# Shaping a nanobody against a nucleotidyltransferase domain

The surface covered by this nanobody combines a phenylalanine-rich helix, a beta strand, and nearby loops with a short helical turn. It belongs to a polymerase beta nucleotidyltransferase domain-containing protein from the Bacteroidota/Chlorobiota group. All structures and outcomes described here are computed predictions, untested by experiment.

Target sequence: MEQIIQKAAQFFRDKPVKRAYLFGSAARGERTAESDVDILVDLDYENGADFFAFIDMQEALTELLQTKVDLVSSNGLSSFIKPQIDQEKQLIYEKI

Starting nanobody (VHH): QVQLVESGGGMVQPGGSLRLSCAASGFTVEDYWMSWVRRAPGKGPEWVSTILAHSGSTNYADSVKGRFTISRDNAKNTLYLQMNSLKPEDTALYYCAALGASASDYHWGQGTQVTVSS

The two are predicted to dock like this:
């Protein structure tokens, strides 16, 4: 898990992402080998985040981490789901 | 099932206007990151404009800023692109694209052709 976090954090350095968080089973310590790695991102829409960039990041992360990555945008979260994710999320990258 | 159907394309002279529509079914456009993407002859896909889920904040490629306006009508579950001051460089097949919260939850329409020529 620590190597996954370090690789993901380095990956996001040159991406249009303001912040990235781990959530879901990996953030709760419940991950299995078949589990997705769930990553939440605050996209940097003013500095290059678009439809293709978002999809490409998920594909690249899946290849980099050698596991299925479910990349989720914070803008896309419904108000119903957001409180659960906010309680469990773990910051893994912040741009600055 | 999810379906996106674009319409409103056609042939128009430089300086003219068109409004594209994208009728969505199987999901609610307000809950999705909706985009217009275009593919010009011999080129790869180019992102044109986005309207964000929920907030409805909009963004545009530099090449279309001030000329194109993205909007949605949540009651009709329809996305629009108003295109003004059209140029020959805007000639392309225009696609409606929808993206849910997950990068895996994406959908494309079949496209509508826009041709700008004298």
């Amino acid at each position: 898990m620590e190597q996954i976090i370090q690789k993901a954090a380095q990956f996001f350095r040159d991406k249009p992402v303001k912040r990235a968080y781990l959530f879901g089973s990996a953030a709760r310590g419940e991950r299995t080998a078949e589990s997705d790695v769930d990553i939440l991102v605050d996209l940097d829409y003013e500095n290059g985040a678009d439809f293709f960039a978002f999809i490409d990041m998920q594909e690249a992360l899946t290849e980099l981490l050698q596991t299925k990555v479910d990349l989720v945008s914070s803008n896309g979260l419904s108000s119903f789901i957001k409180p659960q994710i906010d309680q469990e999320k773990q910051l893994i990258y912040e741009k600055i | 099932q999810v379906q996106l159907v674009e319409s409103g394309g056609g042939m128009v002279q430089p300086g003219g206007s068109l409004r594209l529509s994208c009728a969505a079914s199987g999901f609610t456009v307000e809950d999705y990151w909706m985009s217009w993407v275009r593919r010009a002859p011999g080129k790869g896909p180019e992102w044109v404009s986005t309207i964000l889920a929920h907030s409805g904040s909009t963004n545009y490629a530099d090449s279309v800023k001030g000329r194109f306006t993205i909007s949605r009508d949540n009651a009709k579950n329809t996305l629009y692109l108003q295109m003004n001051s059209l140029k020959p460089e805007d000639t392309a097949l225009y696609y409606c694209a929808a993206l849910g919260a997950s990068a895996s939850d994406y959908h494309w329409g079949q496209g509508t052709q826009v041709t700008v020529s004298s």

Numbering runs sequentially along each chain and follows no antibody scheme. Each variant is compared with the parent sequence, meaning the best design so far.

At the start, the binder's framework residues Val37, Pro45, Trp47 and Trp108 gather around target Phe52, while CDR1 and CDR3 cover target Phe51 and Phe54. CDR3 also pairs with the target strand through backbone hydrogen bonds to Leu71 and Ser73. CDR2 meets the target's helical turn at Asn75.

## CDR2 and the helical turn

The CDR2 replacement p.Ala53Gln scores above the starting design and is carried forward. Alanine's backbone forms a hydrogen bond with target Asn75, whereas glutamine rests against target Gly76. Binder Pro45 also loses contact with target Phe52. Glycine leaves its backbone exposed, and the longer side chain may help by covering it.

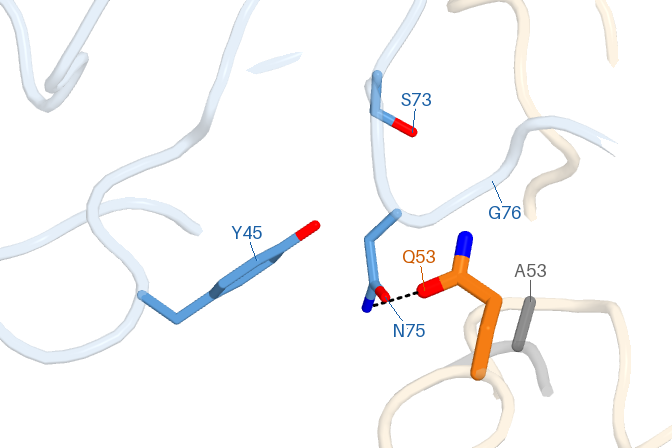
The replacement p.Ala53Gln, with the old side chain in gray, the new one in orange, and target Tyr45, Ser73, Asn75 and Gly76 in blue. In every panel, a dashed line is a polar contact in that particular model; the text counts only contacts that most of the models share.

At the same position, p.Gln53Asp scores far below the parent sequence. Aspartate only grazes target Asn75 and Gly76, although binder Pro45 regains its contact. The shorter side chain gives up glutamine's packing and probably brings an uncompensated negative charge near backbone carbonyls. Gln53 stays.

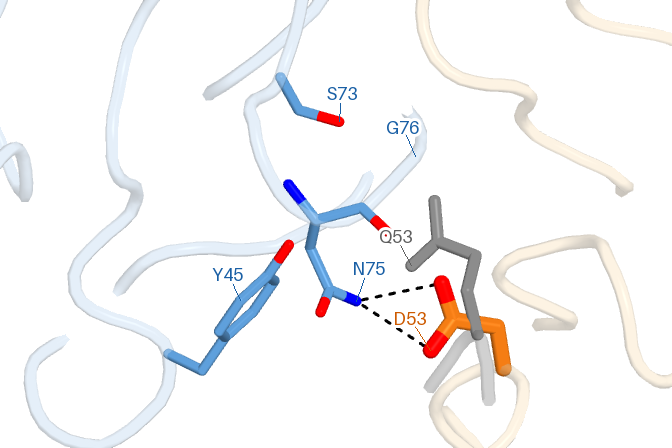
The replacement p.Gln53Asp beside target Ser73, Asn75 and Gly76.

## CDR3 along the strand

In CDR3, p.Ala103Ser underperforms by a wide margin in silico. Alanine sits against target Phe54 and Gln58 while its backbone bonds to that of target Leu71. Serine keeps these contacts and adds a hydrogen bond to the same backbone, but binder Ser104 loses its bond to target Gln58. The added bond may not repay the cost of burying a hydroxyl and disturbing a neighbor.

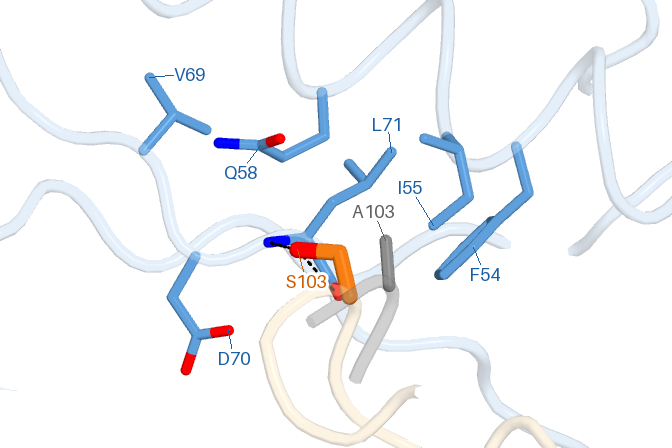
The replacement p.Ala103Ser among target Phe54, Gln58, Asp70 and Leu71.

One residue earlier, p.Ser102Thr scores below the parent sequence. Serine's hydrogen bond to target Asp70 gives way to packing against target Val72. Threonine still has a hydroxyl, but its extra methyl group may turn that hydroxyl away from the carboxylate.

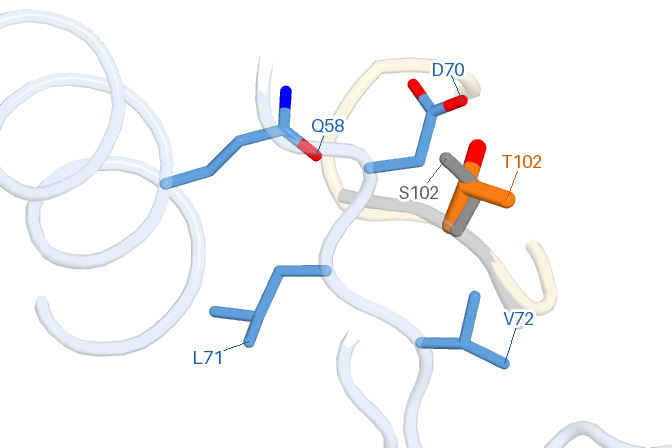
The replacement p.Ser102Thr alongside target Asp70, Leu71 and Val72.

The variant carrying p.Ala103Val falls far below the parent sequence. Valine keeps alanine's packing and reaches target Ile55, and the framework gains contacts with the target. However, the backbone bond to target Leu71 disappears, as do the bonds from binder Ser102 and Ser104 to target Asp70 and Gln58. The branched side chain seems to pry the loop off the strand.

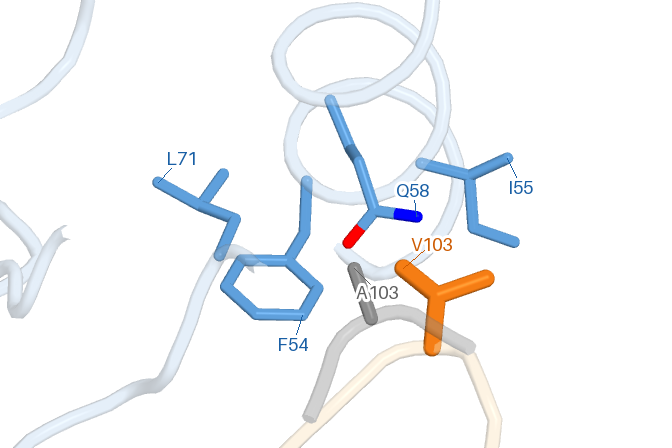
The replacement p.Ala103Val with target Phe54, Ile55, Gln58 and Leu71.

## Around the turn and the aromatic helix

Back in CDR2, p.Gln53Ser underperforms the parent sequence in silico. Serine hydrogen-bonds to both the backbone and side chain of target Asn75 but no longer covers target Gly76. Elsewhere, binder Pro45 regains target Phe52 and binder Trp33 loses target Ala49. Packing on the turn appears to be worth more than these hydrogen bonds, which must compete with water.

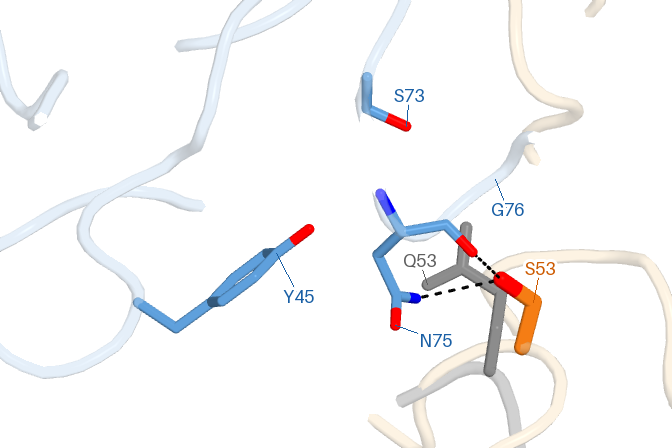
The replacement p.Gln53Ser near target Ser73, Asn75 and Gly76.

A variant combining p.His54Tyr in CDR2 with p.Leu99Val in CDR3 outperforms the parent sequence in silico, and both replacements are kept. Histidine lightly touches target Asn75 and Leu77, and tyrosine extends this loose contact to target Gly76 and Ser78. Valine retains leucine's packing on target Phe51 and Phe54 but leaves target Ile55, while binder Pro45 returns to target Phe52. Broader coverage of the turn or an easier fit on the helix could contribute, but neither replacement can be credited alone.

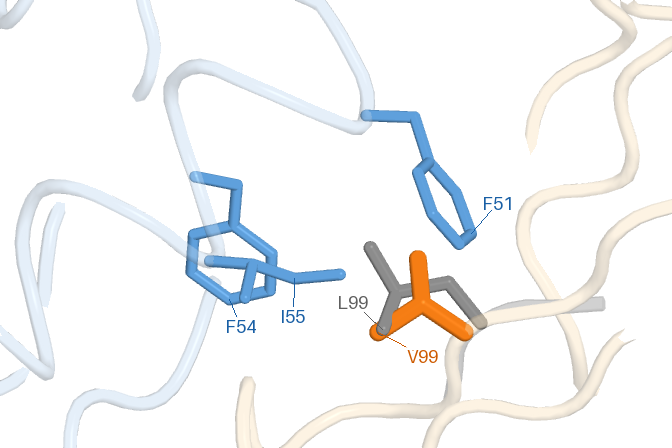
The replacement p.Leu99Val facing target Phe51, Phe54 and Ile55.

Pairing p.Tyr54Arg in CDR2 with p.Gly100Ala in CDR3 gives a variant that scores about level with the parent sequence, and it is not adopted. Arginine turns tyrosine's light contacts into hydrogen bonds with the backbone of target Asn75, Gly76 and Leu77, and binder Gln53 gains a bond to target Asn75. Alanine, like glycine, merely skims target Phe54 and Ser73. The new bonds may only offset the cost of desolvating arginine, or the two replacements may cancel.

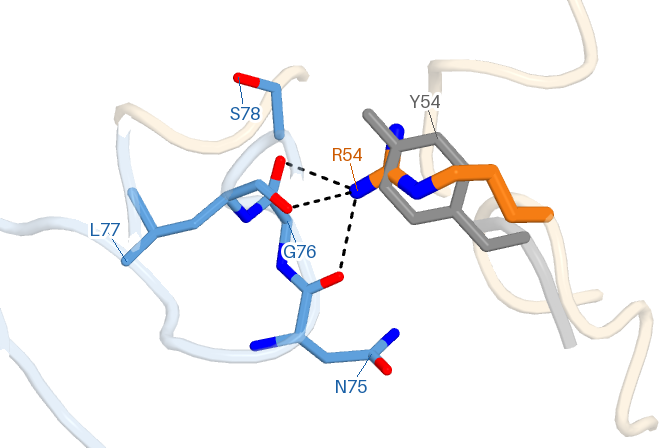
The replacement p.Tyr54Arg beside target Asn75, Gly76, Leu77 and Ser78.

## Where strand meets turn

With p.Ala101Thr in CDR3, the design scores below the parent sequence. Threonine preserves alanine's backbone bond to target Ser73 and its packing on target Gly76. It also reaches target Val72 and Leu77 and bonds to the backbone of target Gly76. These added contacts do not explain the decline.

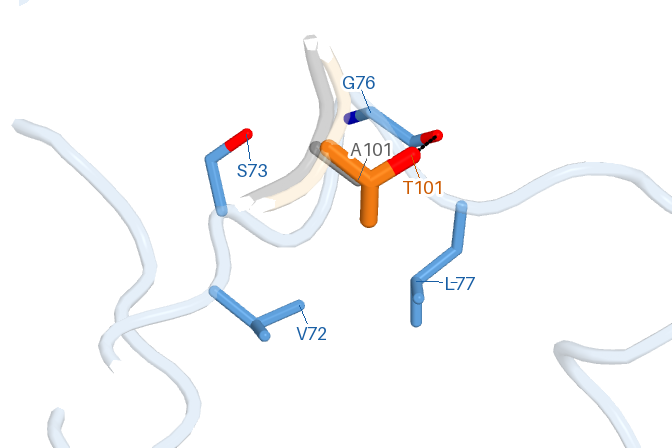
The replacement p.Ala101Thr among target Val72, Ser73, Gly76 and Leu77.

Together, p.Asn59Ser in CDR2 and p.Ser102Asn in CDR3 underperform in silico. Binder position 59 loses a faint contact with target Tyr45. Position 102 trades its hydrogen bond to target Asp70 for glancing contacts along the strand and helix, and binder Ser104 loses its bond to target Gln58. The resemblance to p.Ser102Thr suggests that the lost Asp70 bond matters, although this variant cannot separate the two replacements.

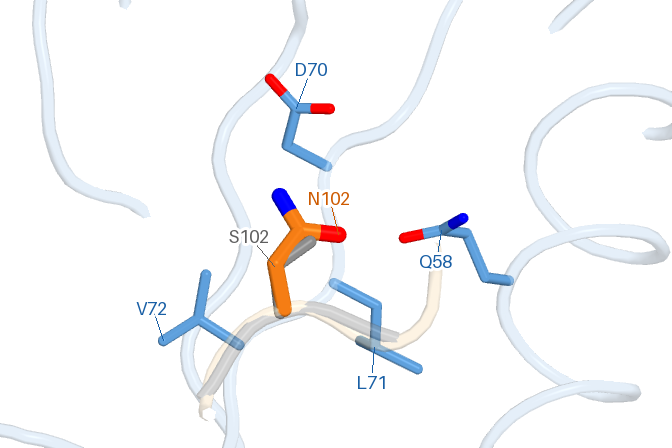
The replacement p.Ser102Asn with target Gln58, Asp70, Leu71 and Val72.

The CDR2 replacement p.Gln53Pro scores below the parent sequence. Glutamine here lies against target Asn75 and Gly76, which proline only brushes. Its compact ring probably lacks the reach to cover the turn, a limitation shared with alanine, aspartate and serine.

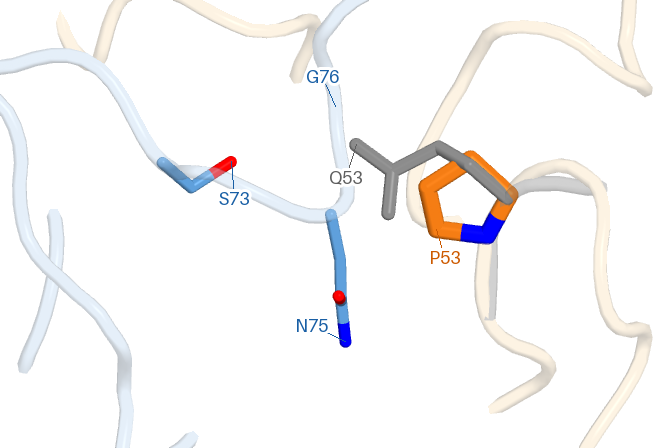
The replacement p.Gln53Pro near target Ser73, Asn75 and Gly76.

## The hydrophobic face of the helix

In CDR3, p.Val99Ile performs about the same as the parent sequence in silico, so valine remains. Both residues contact target Phe51 and Phe54. Isoleucine also reaches target Ile55, as leucine does, and binder Tyr54 settles against target Ser78. The extra reach seems to add little once the phenylalanines are covered.

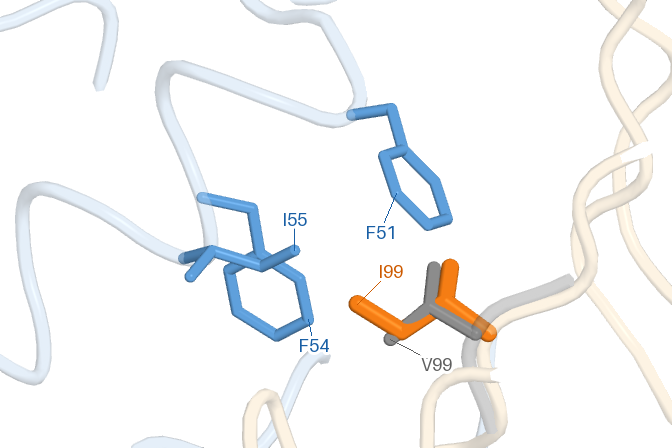
The replacement p.Val99Ile facing target Phe51, Phe54 and Ile55.

Farther along CDR3, p.Tyr106Met scores below the parent sequence. Both side chains lie on target Phe51 and Ile55, so the contacts alone offer no explanation. A rigid aromatic ring may fit this patch better than flexible methionine.

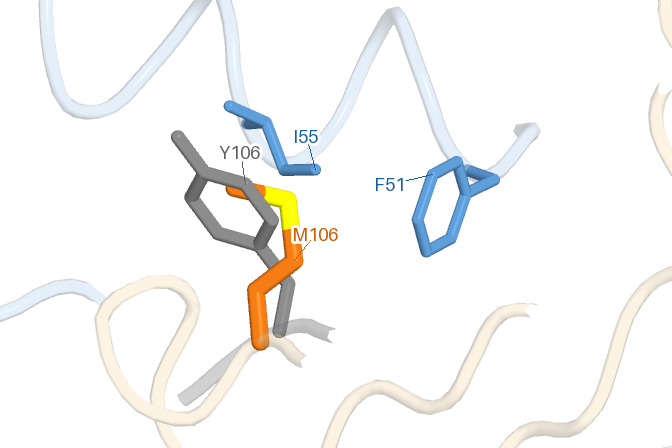
The replacement p.Tyr106Met beside target Phe51 and Ile55.

In CDR1, p.Trp33Gln outperforms the parent sequence in silico and is carried forward. Tryptophan spreads across target Leu43, Tyr45, Ala49, Asp50, Phe51 and Phe54, whereas glutamine makes only slight contact with target Tyr45, Asp50 and Phe51. Lost packing does not account for a gain. One possibility is that the bulky indole crowds the interface, and a smaller residue lets the other loops sit more comfortably.

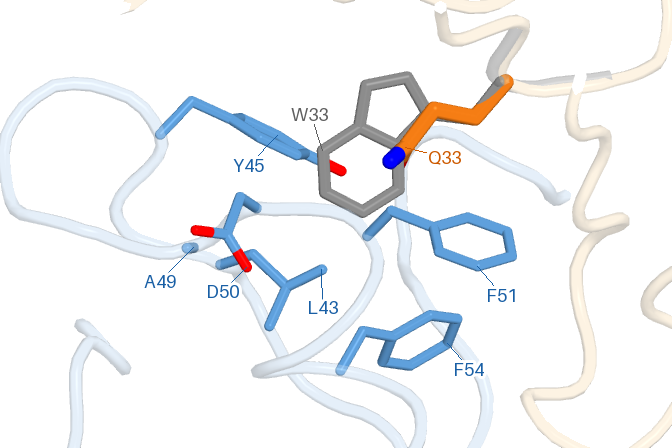
The replacement p.Trp33Gln with target Leu43, Tyr45, Ala49, Asp50, Phe51 and Phe54.

## CDR3 between helix and strand

The variant with p.Ala103Trp scores far below the parent sequence. Tryptophan keeps the backbone bond to target Leu71 and the contact with target Phe54, but leaves target Gln58 and reaches residues including target Val41, Leu43 and Met57. Binder Gln33 and Gln53 gain contacts too. Fitting so large a ring where a methyl group sat probably imposes strain that outweighs these additions.

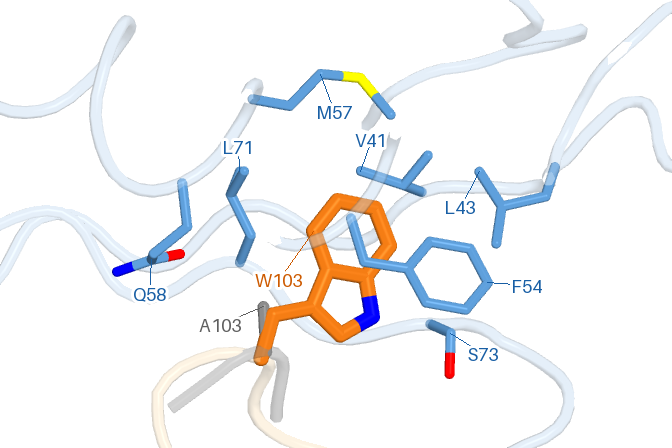
The replacement p.Ala103Trp among target Val41, Leu43, Phe54, Met57, Gln58 and Leu71.

Nearby, p.Gly100Met underperforms heavily in silico. Glycine just grazes target Phe54 and Ser73, and the methionine variant cannot be placed reliably on the target, so its contacts are unknown. Since alanine is tolerated here alongside p.Tyr54Arg, bulk is a likelier problem than a strict need for glycine.

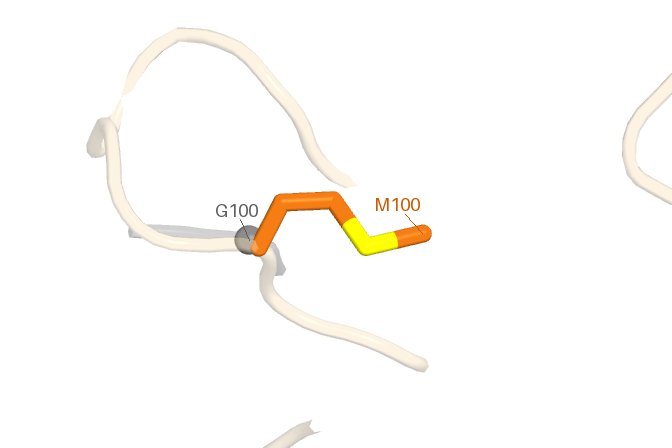
The replacement p.Gly100Met, with no target residue near enough to be drawn.

Introducing p.Ala103Pro puts the design far below the parent sequence. Proline maintains alanine's packing on target Phe54 and Gln58 and touches target Leu71, but the backbone bond to that leucine is gone. Proline lacks an amide hydrogen and restricts the backbone, and either feature could spoil pairing with the strand.

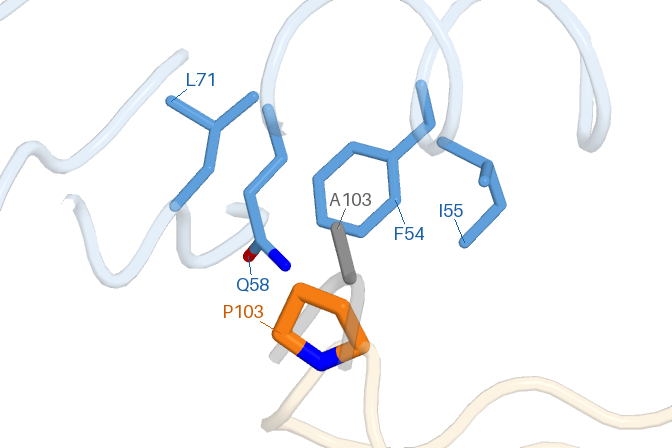
The replacement p.Ala103Pro with target Phe54, Ile55, Gln58 and Leu71.

## The whole interface

The best design carries p.Trp33Gln, p.Ala53Gln, p.His54Tyr and p.Leu99Val. It scores far above the starting nanobody, and its interface is predicted with confidence.

Final sequence: QVQLVESGGGMVQPGGSLRLSCAASGFTVEDYQMSWVRRAPGKGPEWVSTILQYSGSTNYADSVKGRFTISRDNAKNTLYLQMNSLKPEDTALYYCAAVGASASDYHWGQGTQVTVSS

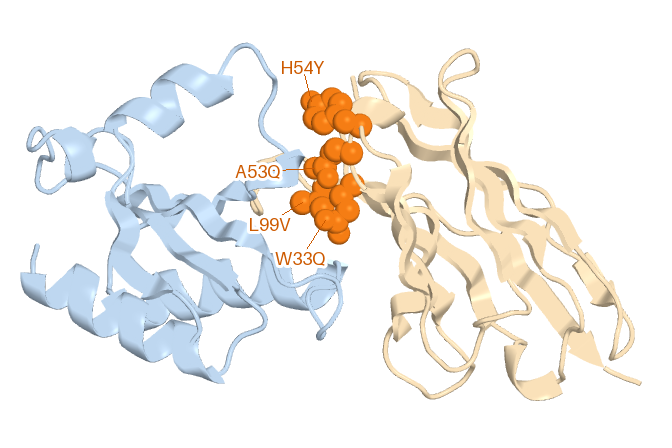
The final complex, with the target in pale blue, the binder in pale orange, and side chains that differ from the start as orange spheres.

The predictions favor a binder that lays small CDR3 residues along the target strand. Binder Ala101 and Ala103 supply backbone bonds to target Ser73 and Leu71, while binder Ser102 and Ser104 offer hydroxyls to target Asp70 and Gln58. Position 103 appears especially demanding, since polar, branched, aromatic and cyclic alternatives all score far below alanine.

Over the target's Phe51, Phe52, Phe54 and Ile55, the favored cover is hydrophobic. The binder provides it through framework Val37, Pro45, Trp47 and Trp108, together with Ala97, valine or isoleucine at 99, and aromatic Tyr106. Glutamine is preferred at binder position 53, where it covers target Gly76, and in place of tryptophan at 33. Tyrosine at 54 is supported only in combination with Val99.

In the binder, the predictions argue against short side chains at 53, especially aspartate, and against bulk at 100 or enlargement of residues 101 to 103. On this surface, added contacts are a poor guide to improvement, and preserving the close fit of CDR3 appears to matter more.